A lone tryptophan sits among methionines and prolines at the binding site of this target, a DUF4286 domain-containing protein from Actinomycetes.

Target sequence: MTRKALLLVHSNAVDGQDDDFNSWYDQVHIPQLLERVPGVVRASRYEASPDRRPLPERYLAVYEIEADDPAAVVKAINKAAAGGELDMSPAMDVSRPPVMALYEPLGGR

Starting minibinder, 66 residues: SRKKMTKKELEELLKDLEKEREEYKEEIEFAEKEGYKEAEEQAEDDYDVVSVHIVYVLEKIKKLEQ

Folding the sequences together gives this model.
Amino acid sequence: MTRKALLLVHSNAVDGQDDDFNSWYDQVHIPQLLERVPGVVRASRYEASPDRRPLPERYLAVYEIEADDPAAVVKAINKAAAGGELDMSPAMDVSRPPVMALYEPLGGR
Amino acid sequence: SRKKMTKKELEELLKDLEKEREEYKEEIEFAEKEGYKEAEEQAEDDYDVVSVHIVYVLEKIKKLEQ
């Protein structure tokens, strides 16, 4: 049974490297995820609003997942990244790792 | 507060992350041995997340060596 989920990834760029970070994210990272990881069907990116910033992370990637097991898709993303199947960026702030959170539809559908 | 880290700071972070990853591996082995299925799955996820963090640190070290 195919399920829907959202994977939210909060992250920061290294000071002064926001352009490189955003270019890599939009032009390399997301296309690779969409092409190489089954179940990742759409992605969109957001910047924290200057009007309300309760979290330390400036950037948010929202991945729409459609799979029998959405948690397995998240595992596949992480294994691909750890295994050298995705081009990773030196512009990612590593002093605070990205924060990943998986959400499923309220009410089970 | 996203300050640039020196190569030495990155190498120290790497050593800490590798130690953390080894601890998750031990948790996986313990949970598997004891049949704690939910704890095993959580530790496997933690292992994978720290592994990705290590990749980002290695990319930065590689960049500084260029």

The binder's second helix runs from target Lys75 and Lys79, past Trp24, to the target loop spanning Met88 to Pro98. Its first helix and N-terminal loop also meet the target. All structures and outcomes here are computed predictions, judged at the interface, rather than measurements. Mutations are made in the binder's current lead and carry forward only when the mutant replaces it.

## Mutant 1: position 63

Q: Near the end of the second helix, Lys63 rests against target Pro90. What does Lys63Phe do?

A: It scores above the starting design and becomes the current lead. Phenylalanine keeps target Pro90 and adds Met88 and Ser89. A flat, nonpolar ring probably covers this loop better than a flexible, charged chain.

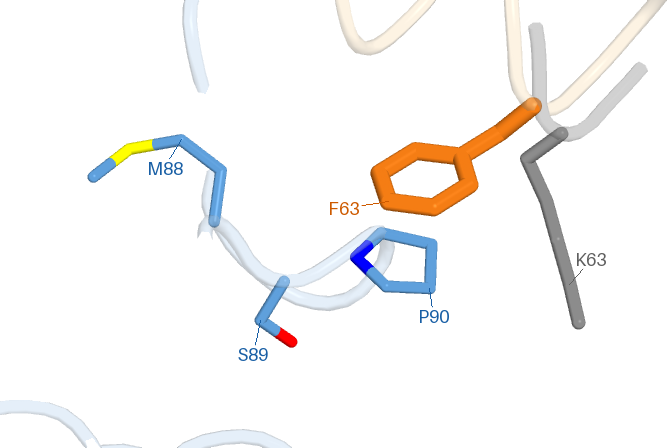
Lys63Phe, with the old side chain gray, the new one orange, and target Met88, Ser89 and Pro90 blue. The close-ups each come from a single predicted structure, whose polar contacts are dashed; the description keeps to bonds found in a majority of the models.

## Mutant 2: positions 52 and 59

Q: How do Val52His and Glu59Leu, both in the second helix, fare?

A: They score far below the current lead, with no reliable placement of the binder. Valine lay against target Asn78, Ala81 and Pro98, and glutamate against Met88. Histidine may be too bulky and polar for valine's spot, though neither mutation is isolated.

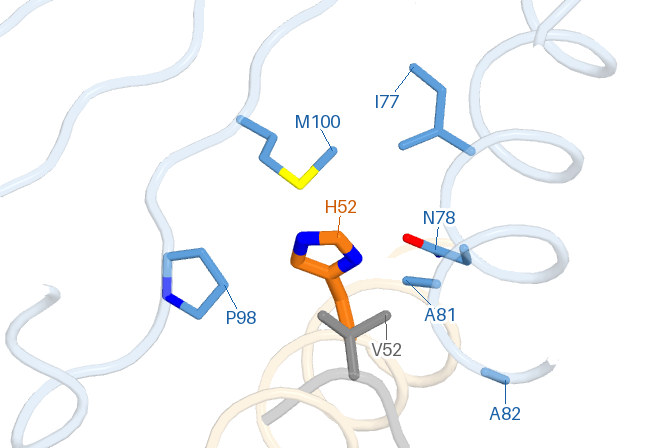
Val52His beside target Asn78, Ala81, Ala82 and Pro98.

## Mutant 3: positions 13 and 60

Q: What about Leu13Met in the first helix with Lys60Tyr in the second?

A: This pair is predicted to bind better, and both carry forward. Methionine settles against target Val94, which leucine only grazed. Tyrosine gives up lysine's hydrogen bonds to the target backbone at Pro90 and Met92 but reaches Val14. Either new nonpolar contact could explain the gain.

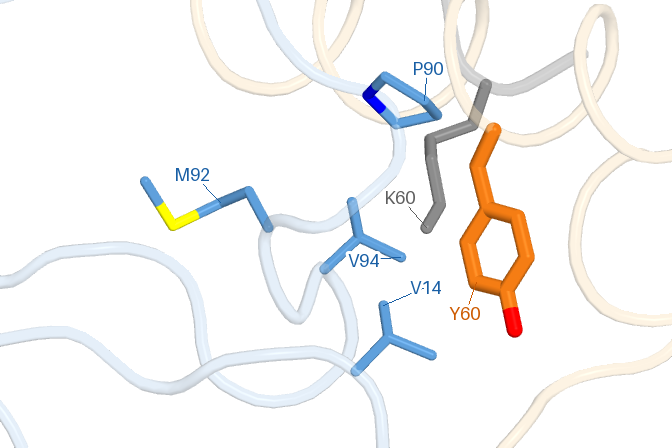
Lys60Tyr with target Val14, Pro90, Met92 and Val94.

## Mutant 4: positions 41 and 45

Q: Two acids on the second helix form salt bridges with target Lys75. What follows from Glu41Asp and Asp45Tyr?

A: The mutant scores level with the current lead, which stays. Binder Asp41 retains a bridge, while Tyr45 only skims the target, suggesting that having both bridges is unnecessary.

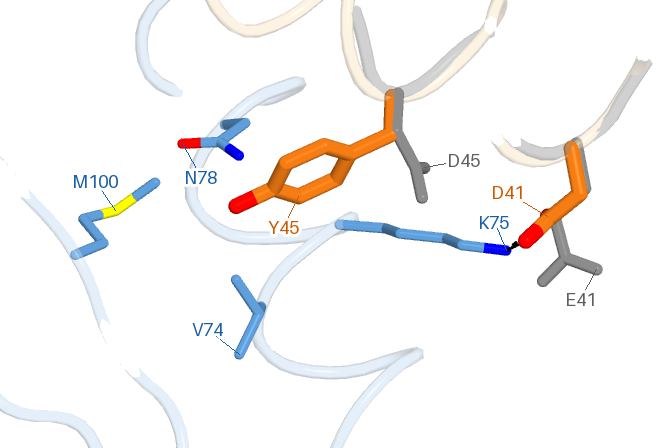
Glu41Asp and Asp45Tyr near target Val74, Lys75, Asn78 and Met100.

## Mutant 5: positions 45 and 56

Q: What if Asp45Tyr comes with Tyr56Trp, farther along that helix?

A: The calculation disfavors it. Position 45 again loses its salt bridge. Tryptophan keeps target Trp24, Met88 and Met92 but exchanges Pro98 for Ser89. Since Asp45Tyr was tolerated in another pairing, the larger ring is the likelier cause.

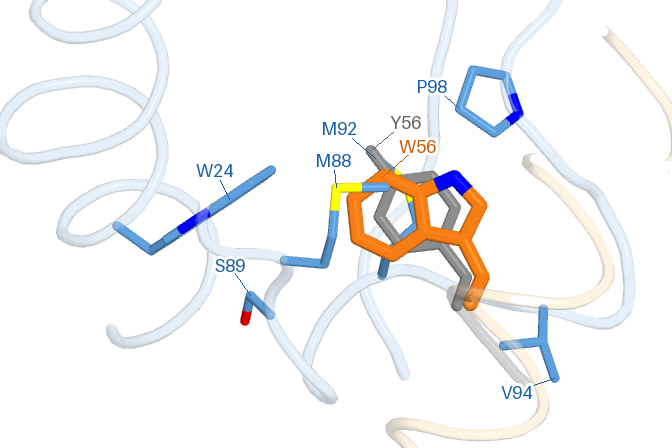
Tyr56Trp among target Trp24, Met88, Ser89, Met92 and Pro98.

## Mutant 6: positions 5 and 41

Q: How does Met5Gln, in the N-terminal loop, combine with Glu41Tyr?

A: Together they are predicted to diminish binding. Glutamine, like methionine, only brushes target Val94 and Ser95. Tyrosine still touches target Lys75 and makes a backbone hydrogen bond, but the lost charge pairing may be worth more.

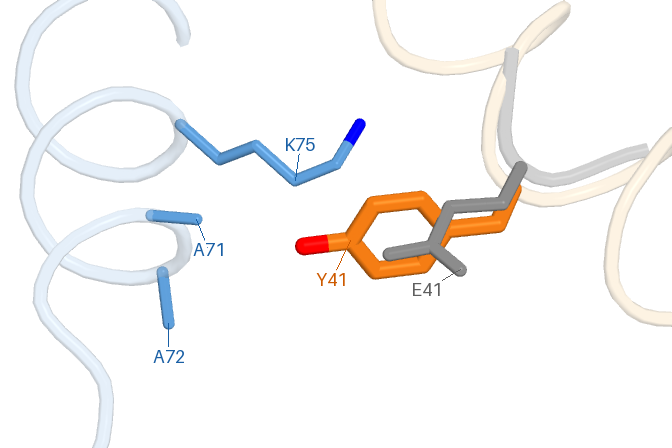
Glu41Tyr beside target Ala71, Ala72 and Lys75.

## Mutant 7: positions 10 and 56

Q: What happens with Leu10Met in the first helix and Tyr56His?

A: Predicted binding is far worse. Methionine gains a firmer contact with target Val94, but histidine loses Trp24 and Pro98. Its smaller, more polar ring probably suits this hydrophobic patch poorly.

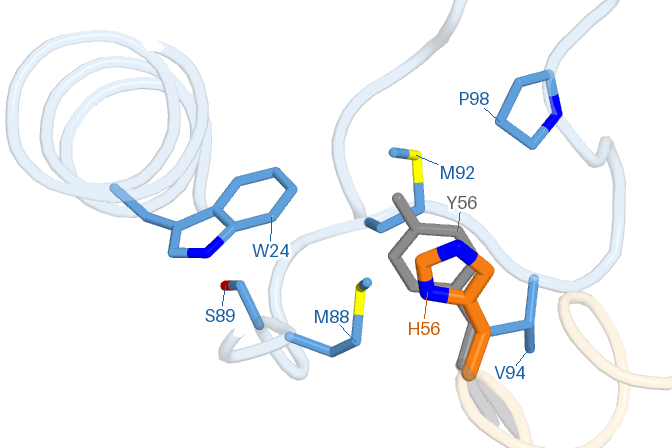
Tyr56His among target Trp24, Met88, Met92, Val94 and Pro98.

## Mutant 8: positions 4 and 60

Q: Where do Lys4Pro, in the N-terminal loop, and Tyr60Arg leave the design?

A: The calculation favors them, making this the current lead. Proline lies against target Val14, whereas lysine touched Asp15. Arginine keeps target Val14 and restores a hydrogen bond to the Pro90 backbone. Its long stem and polar tip seem to serve both needs, although proline may share the credit.

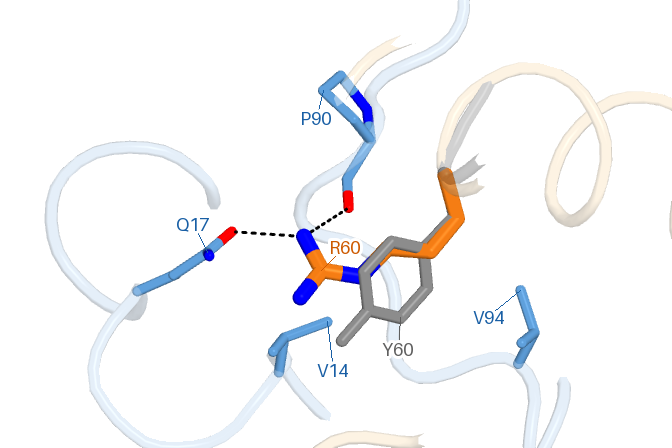
Tyr60Arg with target Val14, Gln17, Pro90 and Val94.

## Mutant 9: positions 10 and 59

Q: What comes of pairing Leu10Met with Glu59Leu?

A: The pair scores below the current lead. Methionine finds no lasting contact. Leucine adds target Ser89 to Met88 and Pro90, but binder Pro4 loses target Val14 and binder Tyr56 loses target Trp24. Those losses may outweigh the local gain.

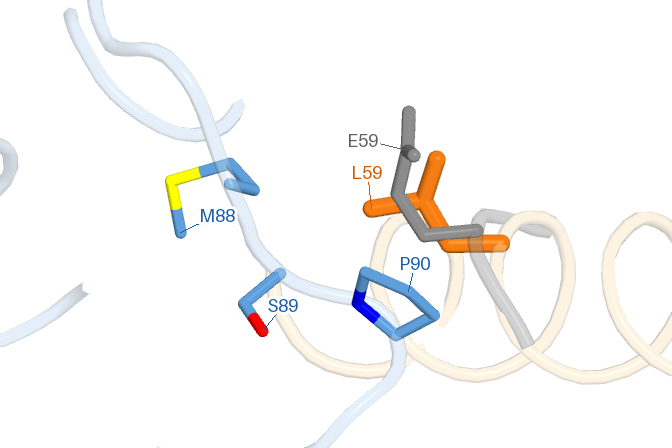
Glu59Leu beside target Met88, Ser89 and Pro90.

## Mutant 10: positions 56 and 57

Q: Tyr56Phe removes a hydroxyl, and Val57Thr adds one next door. What is the net effect?

A: Predicted binding is about unchanged, and neither is kept. Phenylalanine holds target Trp24, Met88 and Met92 while losing Pro98, and threonine loosens the contact with Val94. The ring at 56 apparently matters more than its hydroxyl.

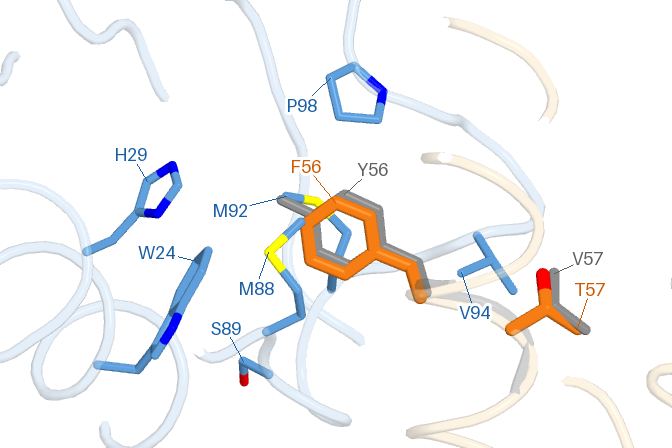
Tyr56Phe and Val57Thr with target Trp24, Met88, Met92, Val94 and Pro98.

## Mutant 11: positions 13 and 60

Q: How does the design respond to Met13Phe and Arg60Ile?

A: It scores far below the current lead, and its bound arrangement is too uncertain to read. Isoleucine's side chain cannot replace arginine's hydrogen bond to target Pro90, and phenylalanine might crowd target Val94 where methionine fitted, but both explanations are tentative.

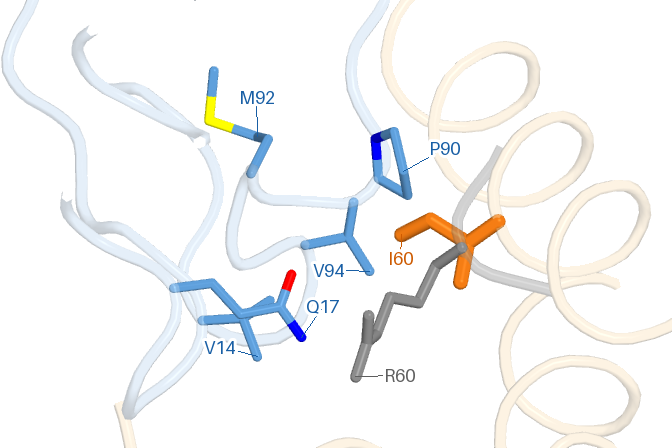
Arg60Ile near target Val14, Pro90, Met92 and Val94.

## Mutant 12: positions 2 and 60

Q: What do Arg2Tyr, near the N-terminus, and Arg60Gln do?

A: They are predicted to diminish binding. Position 2 gives up a salt bridge with target Asp93 and a hydrogen bond to Ser95, leaving only a glancing contact with Asp15. Glutamine bonds to the target backbone at Pro90 and Met92 but leaves Val14. Either change could be responsible.

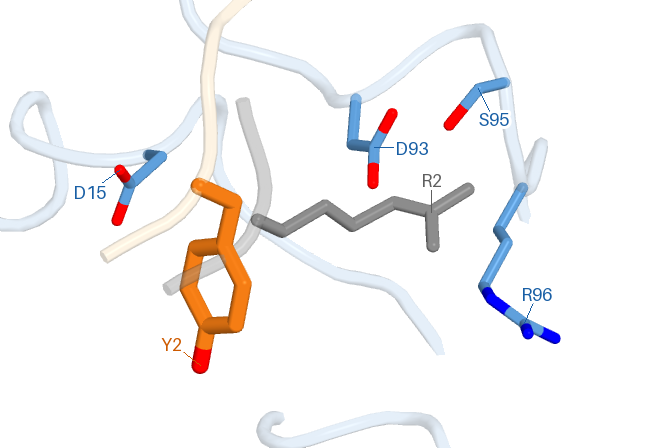
Arg2Tyr with target Asp15, Asp93, Ser95 and Arg96.

## Mutant 13: position 59

Q: Glu59Asp keeps the charge and shortens the side chain by one carbon. How does it score?

A: Far below the current lead. Aspartate touches target Met88 but no longer Pro90, and binder Tyr56 loses target Trp24. Glutamate's reach, and perhaps its greater preference for helices, appears to supply something that charge alone cannot.

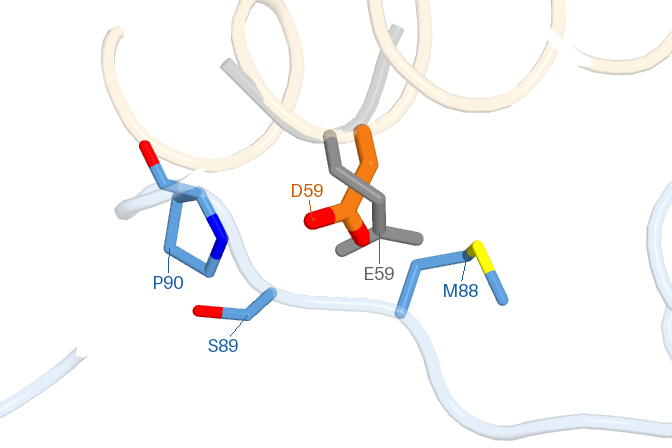
Glu59Asp beside target Met88, Ser89 and Pro90.

## Mutant 14: positions 45 and 60

Q: What results from Asp45Glu with Arg60Asn?

A: The calculation strongly disfavors the pair. Position 45 loses its contact with target Lys75. Asparagine, like glutamine, bonds to the target backbone at Pro90 and Met92 but misses Val14, again suggesting that hydrogen bonds alone are not enough here.

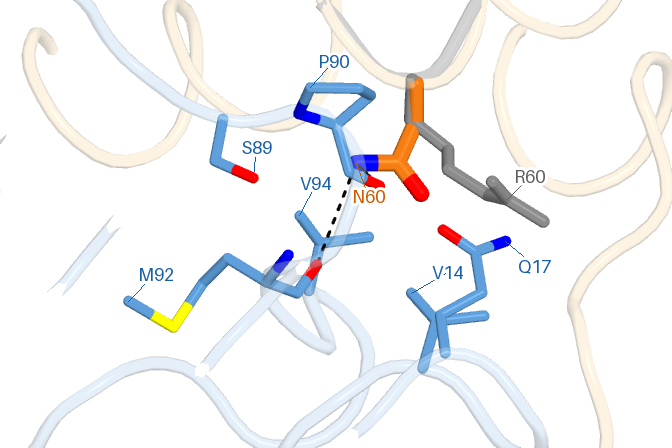
Arg60Asn with target Val14, Pro90, Met92 and Val94.

## Mutant 15: positions 41 and 59

Q: How about Glu41Gln and Glu59Pro?

A: This mutant is predicted to bind far worse. Position 41 hardly meets target Lys75 before or after. Proline retains target Met88 and Pro90, yet binder Met13 and Tyr56 lose target Val94 and Trp24, respectively. Lacking a backbone amide hydrogen, proline may distort the helix.

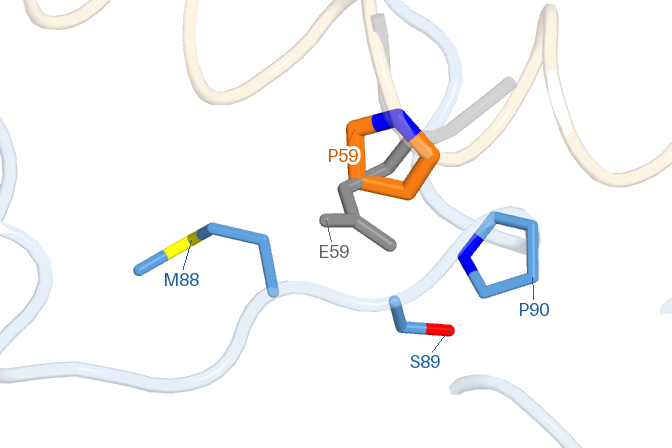
Glu59Pro beside target Met88, Ser89 and Pro90.

## Mutant 16: positions 1 and 56

Q: What if Tyr56Phe comes with Ser1Pro at the binder's tip?

A: The result is a near tie, so the current lead stays. Either residue at position 1 merely grazes target Asp15. Phenylalanine again keeps target Trp24, Met88 and Met92, supporting the idea that the hydroxyl is dispensable.

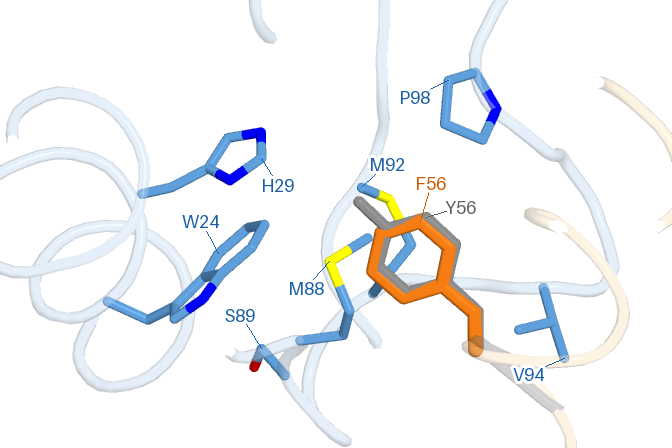
Tyr56Phe among target Trp24, Met88, Met92 and Pro98.

## Mutant 17: positions 13 and 41

Q: Met13Leu restores a starting residue, alongside Glu41Asp. What changes?

A: The mutant scores about the same and is set aside. Leucine now meets target Val94 as methionine does, and position 41 stays at the fringe of target Lys75. In this setting, either nonpolar chain seems adequate at 13.

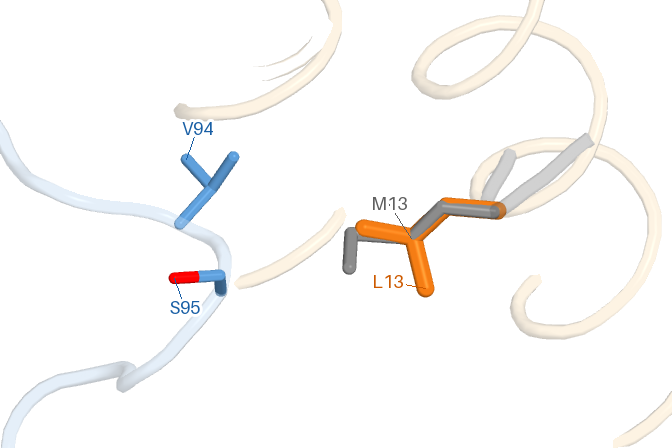
Met13Leu beside target Val94 and Ser95.

## Mutant 18: positions 2 and 55

Q: How do Arg2His and, in the second helix, Val55Tyr fare?

A: They score far below the current lead. Histidine loses arginine's links to target Asp93 and Ser95. Tyrosine adds target Ala81 and Gly84 to valine's Ala82 and Met88, but binder Tyr56 parts from target Trp24. Lost polar contacts and added bulk may both contribute.

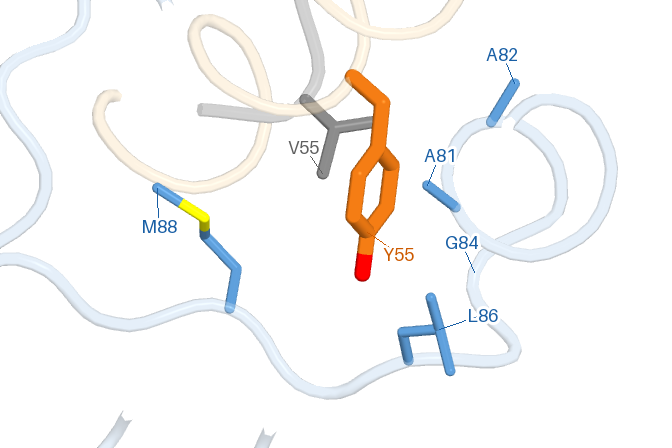
Val55Tyr with target Ala81, Ala82, Gly84 and Met88.

## Mutant 19: positions 4 and 60

Q: What is the effect of Pro4Tyr with Arg60Tyr?

A: The pair is disfavored by the calculation. Both rings touch target Val14, and binder Tyr4 hydrogen-bonds to the backbone of target Asp15. That may not compensate for losing arginine's bond to target Pro90 or proline's rigidity.

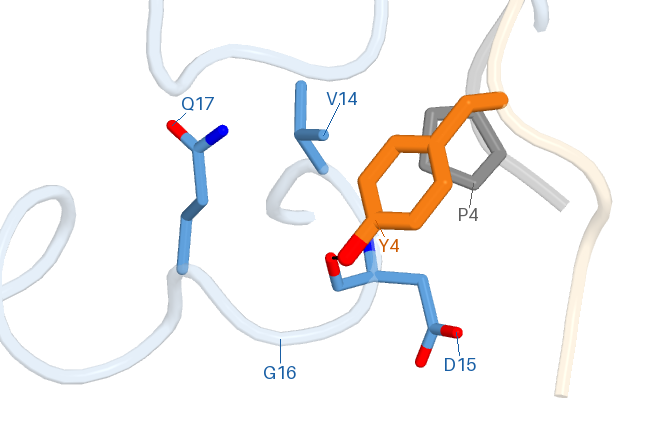
Pro4Tyr near target Val14, Asp15, Gly16 and Gln17.

## What the target wants

The best design overall is mutant 8, which carries Lys4Pro, Leu13Met, Lys60Arg and Lys63Phe. It scores far above the start, with a confidently predicted interface.

Final sequence: SRKPMTKKELEEMLKDLEKEREEYKEEIEFAEKEGYKEAEEQAEDDYDVVSVHIVYVLERIKFLEQ

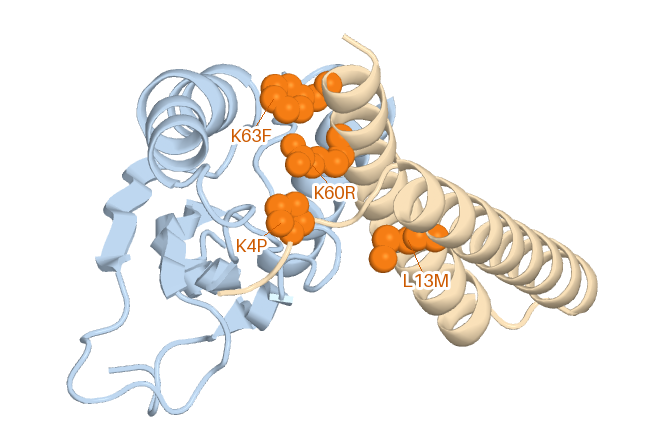
The final complex, with the target pale blue, the binder pale orange and side chains that differ from the start as orange spheres.

The predictions favor a second helix that covers the target's nonpolar patch: tyrosine or phenylalanine at binder position 56 against target Trp24, Met88 and Met92, glutamate at 59 spanning target Met88 and Pro90, and phenylalanine at 63 over target Pro90. At 60 they favor arginine, which reaches both target Val14 and the Pro90 backbone. Compact valines at binder positions 52 and 55, methionine or leucine at 13, proline at 4, and arginine at 2 paired with target Asp93 complete the interface.

The calculations argue against aspartate or proline at 59, histidine or tryptophan at 56, shorter side chains at 60, rings at 52 or 55, and giving up arginine at 2. Only Lys63Phe and Glu59Asp appear alone, so the other preferences are inferences from paired mutations.